Biochemist: The target is Peptidase M78 domain-containing protein.

Target sequence: MDKLDSFVENSKYAVIFDRRMPSGLAGLCVDDTILINEANNRKKQLQTLAEEIAHQETTVGDIAKQATIEQRQQEIRARRMAVRSLVTLDDLIAYNALGIDSIYEAAELSDVTVDFLQNALESYREKRGDIFTYKGFIFNLTHGLEIHRLR

Starting minibinder: SEPLRRELAETGFGPRMIASQARRVAAEFPDLSPAEQREIVARRVDELIGYMADVPVAMGKPPSSVRIHFP

Modelled complex:
Amino acid sequence: MDKLDSFVENSKYAVIFDRRMPSGLAGLCVDDTILINEANNRKKQLQTLAEEIAHQETTVGDIAKQATIEQRQQEIRARRMAVRSLVTLDDLIAYNALGIDSIYEAAELSDVTVDFLQNALESYREKRGDIFTYKGFIFNLTHGLEIHRLR
Amino acid sequence: SEPLRRELAETGFGPRMIASQARRVAAEFPDLSPAEQREIVARRVDELIGYMADVPVAMGKPPSSVRIHFP
Repeated sequence: MDKLDSFVENSKYAVIFDRRMPSGLAGLCVDDTILINEANNRKKQLQTLAEEIAHQETTVGDIAKQATIEQRQQEIRARRMAVRSLVTLDDLIAYNALGIDSIYEAAELSDVTVDFLQNALESYREKRGDIFTYKGFIFNLTHGLEIHRLR
Repeated sequence: SEPLRRELAETGFGPRMIASQARRVAAEFPDLSPAEQREIVARRVDELIGYMADVPVAMGKPPSSVRIHFP
């Protein structure tokens, strides 16, 4: 089961893939139902779904009110949450245990673009600092992805 | 649907949608003139507004139920 299928199966929100969605729109929400543009490739569909789930978990106004500074900050927060949900620290630990130390391989295993993975690492740096511990590992994100078991 | 379509067209949401589509069309059709690109953008924005106005009706939901996020 790939990551997109897992996210759909585990989503508490109804997910509908719609091929008739115009090409300029990757997804949208109607109440707690998430609609995803089926014409986009699976990586884009996954990234869109993660963003919509994160957005459901932050406060957003209606379409006419999304122009305010406060609503733009909520959109940024939702995107950062989505980035972290697709590339978890548990995922990175698993990759490290497999001997994977390349951001390119980590992106491939996470089923995301390299740019997306780099955004995920930057989001963790902003949230936790350049160097932090998690589940007995030390993460050093100063120069990329560097993970070591503490003991 | 008609009140939501009008509201979307008249708010700041429309300009952001136009800007997003202008970037996409310029990348997809770099050899077209600016006027030709603008015509494609206008048509796409109209399609997007129509879809967003119609989808809550099809789902039996009020217009305020729709949320969209721009890249």

Structural biologist: Every gain, loss or tie discussed here, like every structure, is computed rather than measured.

Biochemist: What happens with S65V and R67E together?

Structural biologist: The design ranks far worse. Originally, binder loop residue S65 hydrogen-bonds to target D31, and strand residue R67 to target C29 and Q56. The mutant cannot be placed reliably, so its contacts are unknown, and neither mutation can be blamed alone.

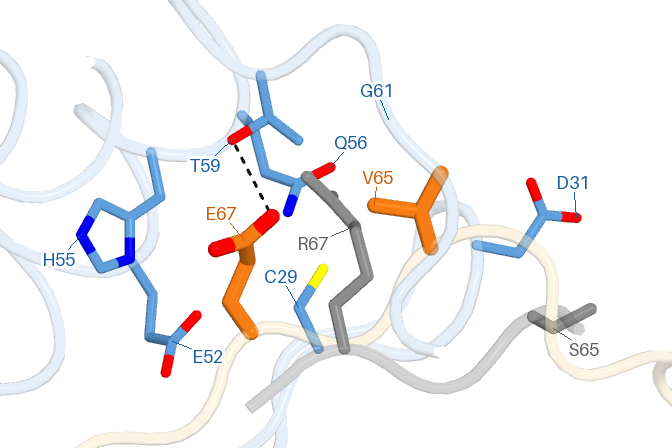
S65V and R67E near target C29, D31 and Q56, with old side chains gray, new ones orange and target residues blue. Here and below, any dashes link polar atoms that lie close in one sampled model; the text counts only contacts that most of the models share.

Biochemist: What about P56L, in the third helix?

Structural biologist: It ranks better and becomes the incumbent. Either residue only grazes target V30, but binder Y51, V55 and K61 gain packing against target R20, L35 and D31, respectively, while some contact with target G24 and L25 goes. Removing a proline may let the helix sit more regularly.

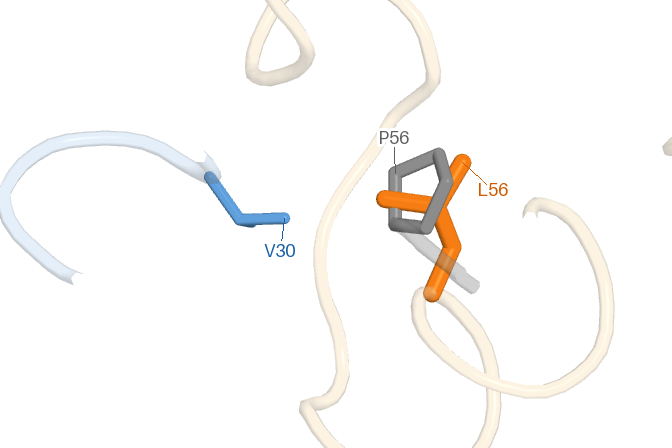
P56L beside target V30.

Biochemist: And E47D with Y51F, in that helix?

Structural biologist: The pair is predicted to be harmful. Position 47 still rests against target P22. F51 keeps most of the ring's packing but loses target R20 and the hydrogen bond to target D18. The missing hydroxyl is a plausible cause, though it is not isolated.

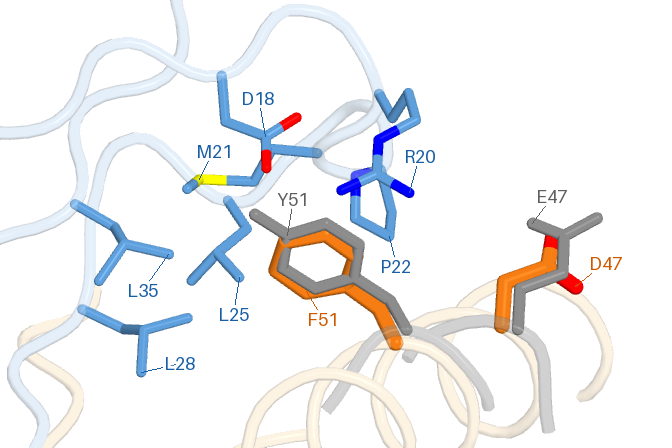
E47D and Y51F with target D18, R20, P22 and L28.

Biochemist: How does E47N fare alone?

Structural biologist: It ranks about the same, so the incumbent stays. Asparagine only brushes target P22, where glutamate packs, suggesting that neither this contact nor the charge matters much.

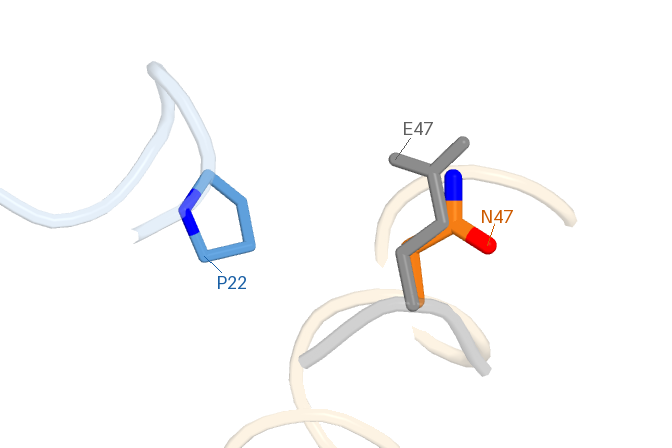
E47N beside target P22.

Biochemist: What do M59S and K61Y do?

Structural biologist: They are predicted to be harmless, but are not kept. Helix position 59 gives up its packing against target V30 and T33, and loop position 61 its salt bridge to target D31. The binder shifts, and new contacts, including a hydrogen bond from its R16 to target Q66, may compensate.

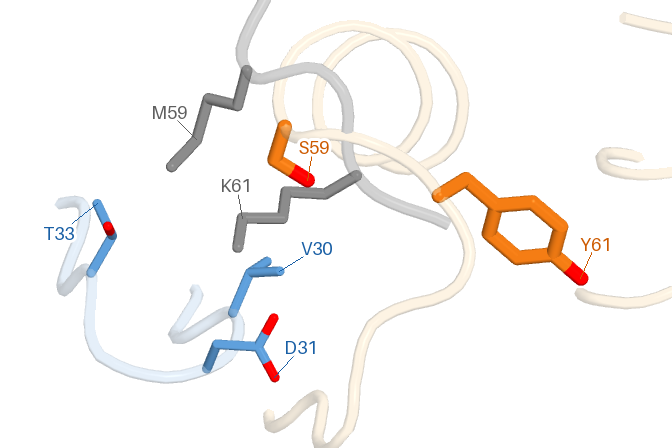
M59S and K61Y near target V30, D31 and T33.

Biochemist: And L48M, in the third helix?

Structural biologist: It ties, and leucine stays. Methionine covers target P22 and L25 as before and adds G24, while binder Q21 loses its hydrogen bond to that glycine. Either hydrophobic side chain seems to suit this loop.

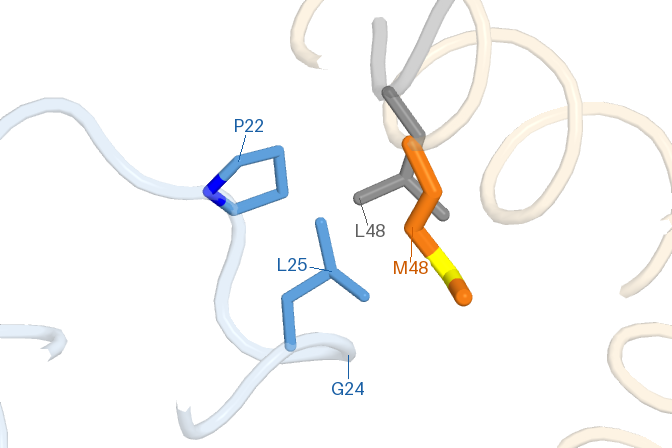
L48M with target P22, G24 and L25.

Biochemist: What about Q21E, in the second helix?

Structural biologist: It comes out ahead in the prediction and joins P56L in the incumbent. Glutamate loses the hydrogen bond to the backbone of target G24, but binder R24 now packs against and hydrogen-bonds to target S23, and binder L48 regains target G24. The benefit may therefore be indirect.

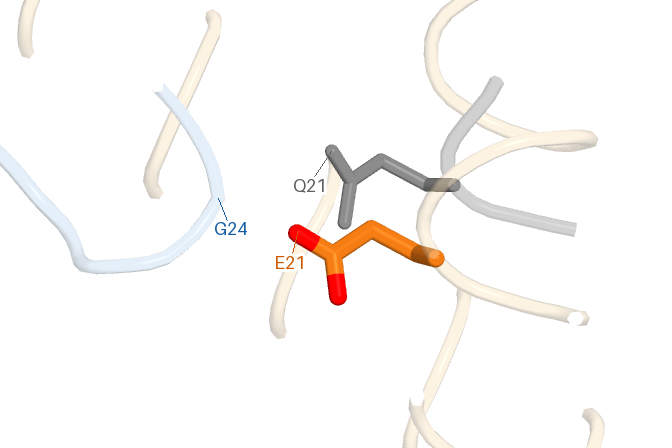
Q21E beside target G24.

Biochemist: How does H69K rank, in the binder's strand?

Structural biologist: About level, so histidine remains. Lysine trades a hydrogen bond to target E52 for a salt bridge to target E51. The backbone hydrogen bonds to target A26 and G27 persist, which may explain the tolerance.

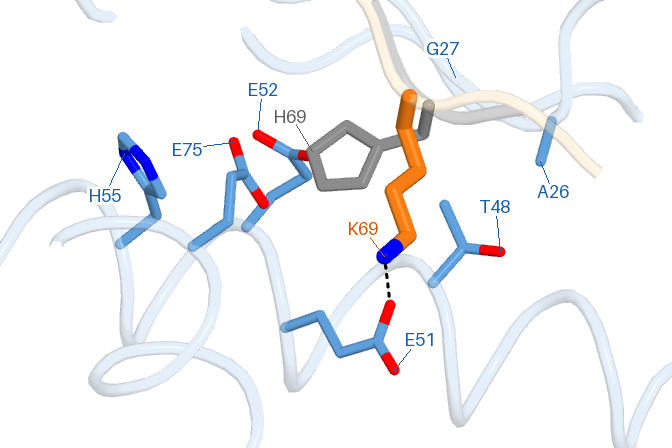
H69K with target A26, G27, E51 and E52.

Biochemist: And E21K with R67G?

Structural biologist: That design is far less likely to bind, by the model. G67 keeps the backbone pairing with target C29 but loses arginine's salt bridge to target E52 and packing against H55. K21 hydrogen-bonds to the backbone of target G24, the binder shifts, and its R24 leaves target S23. Either mutation could be responsible.

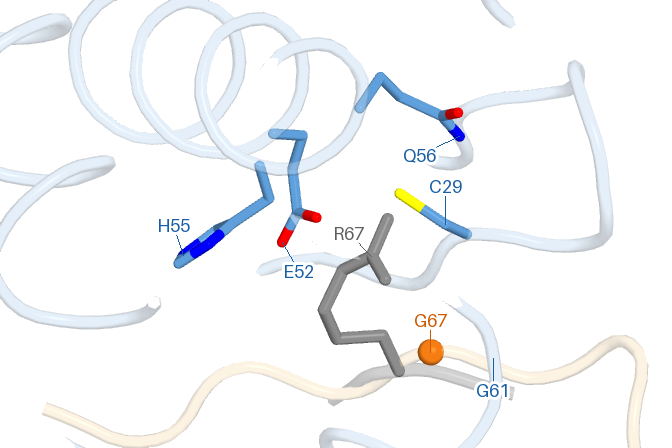
R67G near target C29, E52 and H55.

Biochemist: What does F70M do, just beyond the strand?

Structural biologist: It is predicted to be neutral and is not adopted. Both side chains only skim the target around G24 and A26, so the aromatic ring appears dispensable.

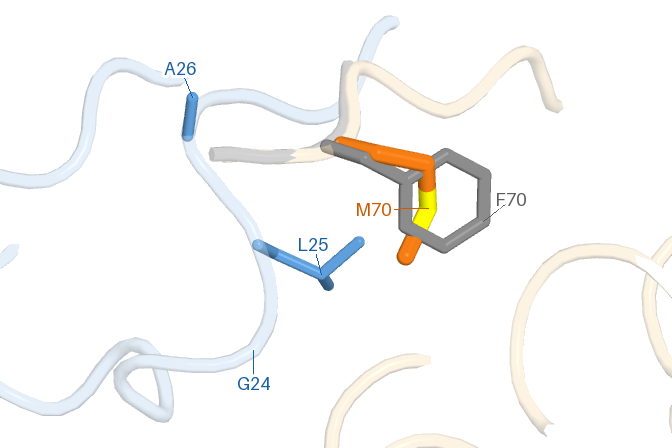
F70M near target G24, L25 and A26.

Biochemist: And V66K, within the strand?

Structural biologist: It ranks far lower. Valine packs against target L28, whereas lysine hardly engages it, and binder Y51 loses that leucine too. A charged side chain probably fits poorly in this hydrophobic cluster.

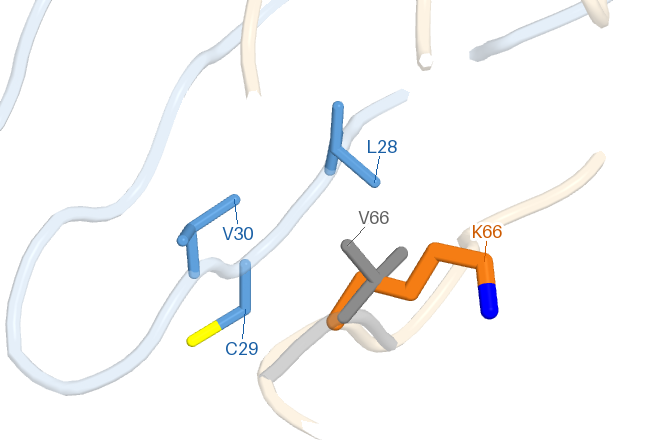
V66K with target L28, C29 and V30.

Biochemist: What about P71L, at the binder's C-terminus?

Structural biologist: It comes out behind in the prediction. Proline nestles against target G24 and L25, while leucine makes only glancing contact with target A26 and K44. The compact ring seems to fit better, even though binder F70 picks up target L25 in the mutant.

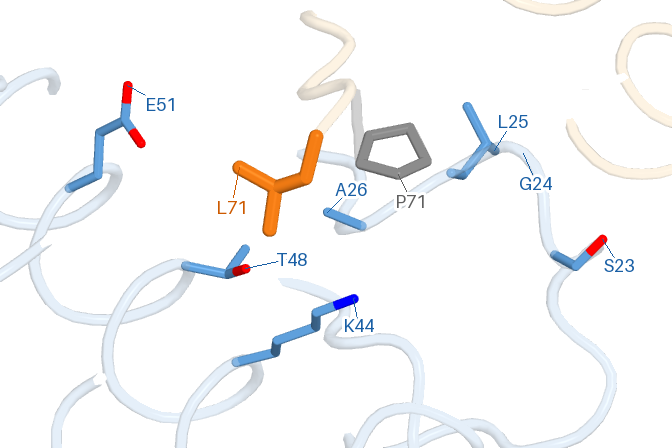
P71L near target G24, L25, A26 and K44.

Biochemist: How does V55W fare, in the third helix?

Structural biologist: It ranks about the same, and valine stays. Tryptophan keeps target L28 and L35, reaches I16 and hydrogen-bonds to D18, while binder V66 loses target L28. There is room for bulk, but the added contacts bring no clear predicted gain.

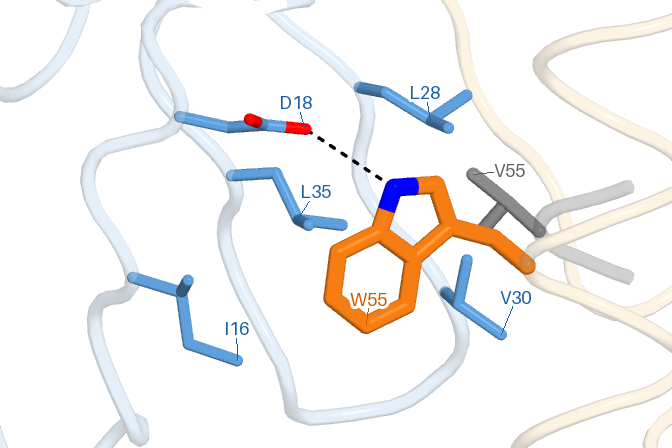
V55W with target I16, D18, L28 and L35.

Biochemist: And V66F?

Structural biologist: It ranks worse. Phenylalanine keeps target L28 and adds V30, but binder M52 loses target L28, binder Y51 loses target L25, and binder R24 stops packing against target S23. The ring may crowd its neighbours, so size seems to matter here as well as hydrophobicity.

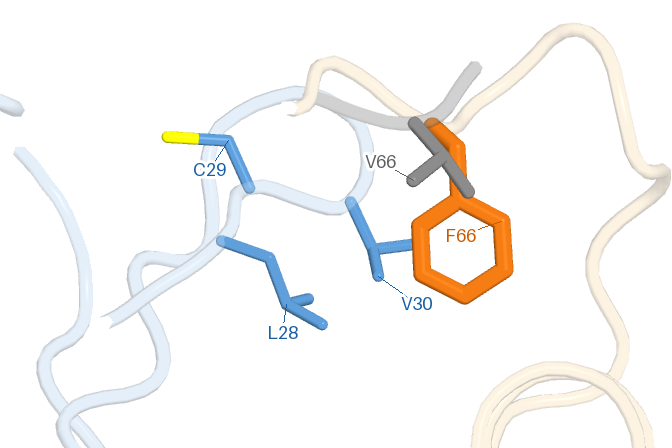
V66F beside target L28 and V30.

Biochemist: What happens with R16E and H69Q?

Structural biologist: Together they are predicted to be harmless, leaving the incumbent unchanged. Position 16, in the second helix, has no consistent target contact either way. Q69 loses contact with target E51 and E52 but keeps the backbone bonds to A26 and G27, again suggesting that the backbone matters most there.

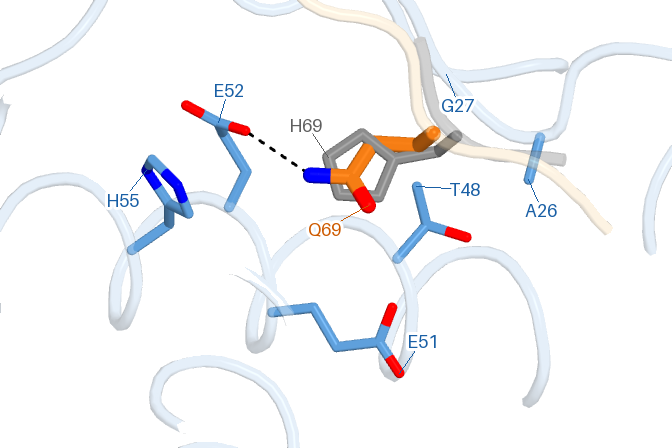
H69Q with target A26, G27, E51 and E52.

Biochemist: And I68L, in the strand?

Structural biologist: It ties and is not carried forward. Leucine packs against target L25, which isoleucine only grazes, but binder Y51 loses that same residue, so the changes may cancel.

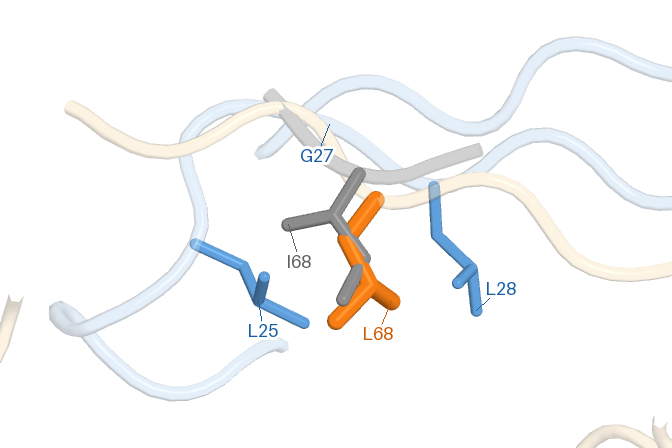
I68L near target L25, G27 and L28.

Biochemist: What about S65K with I68P?

Structural biologist: The pair is predicted to be helpful and enters the incumbent. K65 keeps the backbone bond to target D31 and replaces serine's side-chain hydrogen bond with packing. P68, like isoleucine, only skims the target, while binder F70 gains target L25. Lysine may complement the aspartate's charge, or proline may stiffen the strand, but their effects cannot be separated.

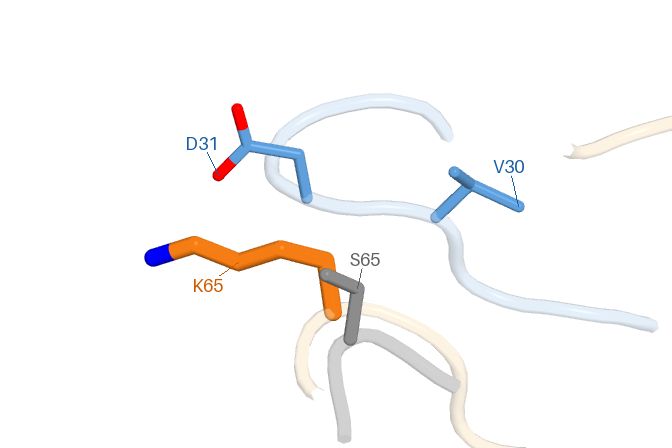
S65K beside target V30 and D31.

Biochemist: Which design is best overall?

Structural biologist: The one carrying Q21E, P56L, S65K and I68P. It ranks far better than the start, and its interface is predicted with confidence.

Its sequence: SEPLRRELAETGFGPRMIASEARRVAAEFPDLSPAEQREIVARRVDELIGYMADVLVAMGKPPSKVRPHFP

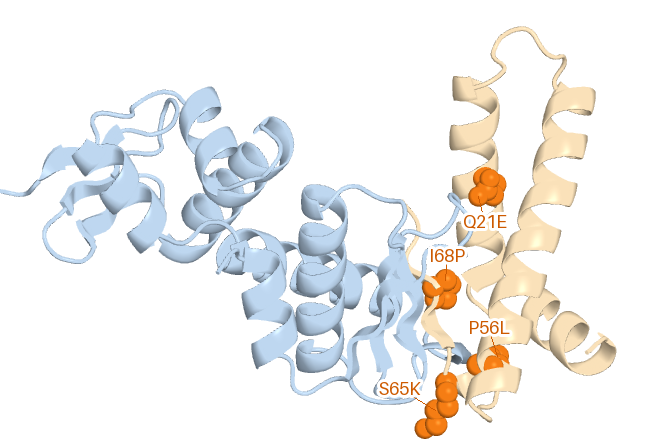
The final complex, with the target pale blue, the binder pale orange and side chains that differ from the start as orange spheres.

Biochemist: So what does this target want from a binder?

Structural biologist: The predictions favor backbone pairing from binder positions 65, 67 and 69 to target D31, C29, G27 and A26, beside a hydrophobic cluster in which binder Y51, M52, V55 and V66 surround target L28. Position 66 does best with small, nonpolar valine, and 71 with proline against target G24 and L25. Tyrosine at 51, reaching target D18, and arginine at 67, reaching target E52, look worth keeping, though the evidence comes from paired mutations.

The model also prefers leucine to proline at binder position 56, glutamate at 21, and K65 together with P68. Positions 48, 55, 69 and 70 tolerate the alternatives tried. It disfavors lysine or a bulky ring at 66, leucine at 71, and the combinations that remove R67 or the Y51 hydroxyl.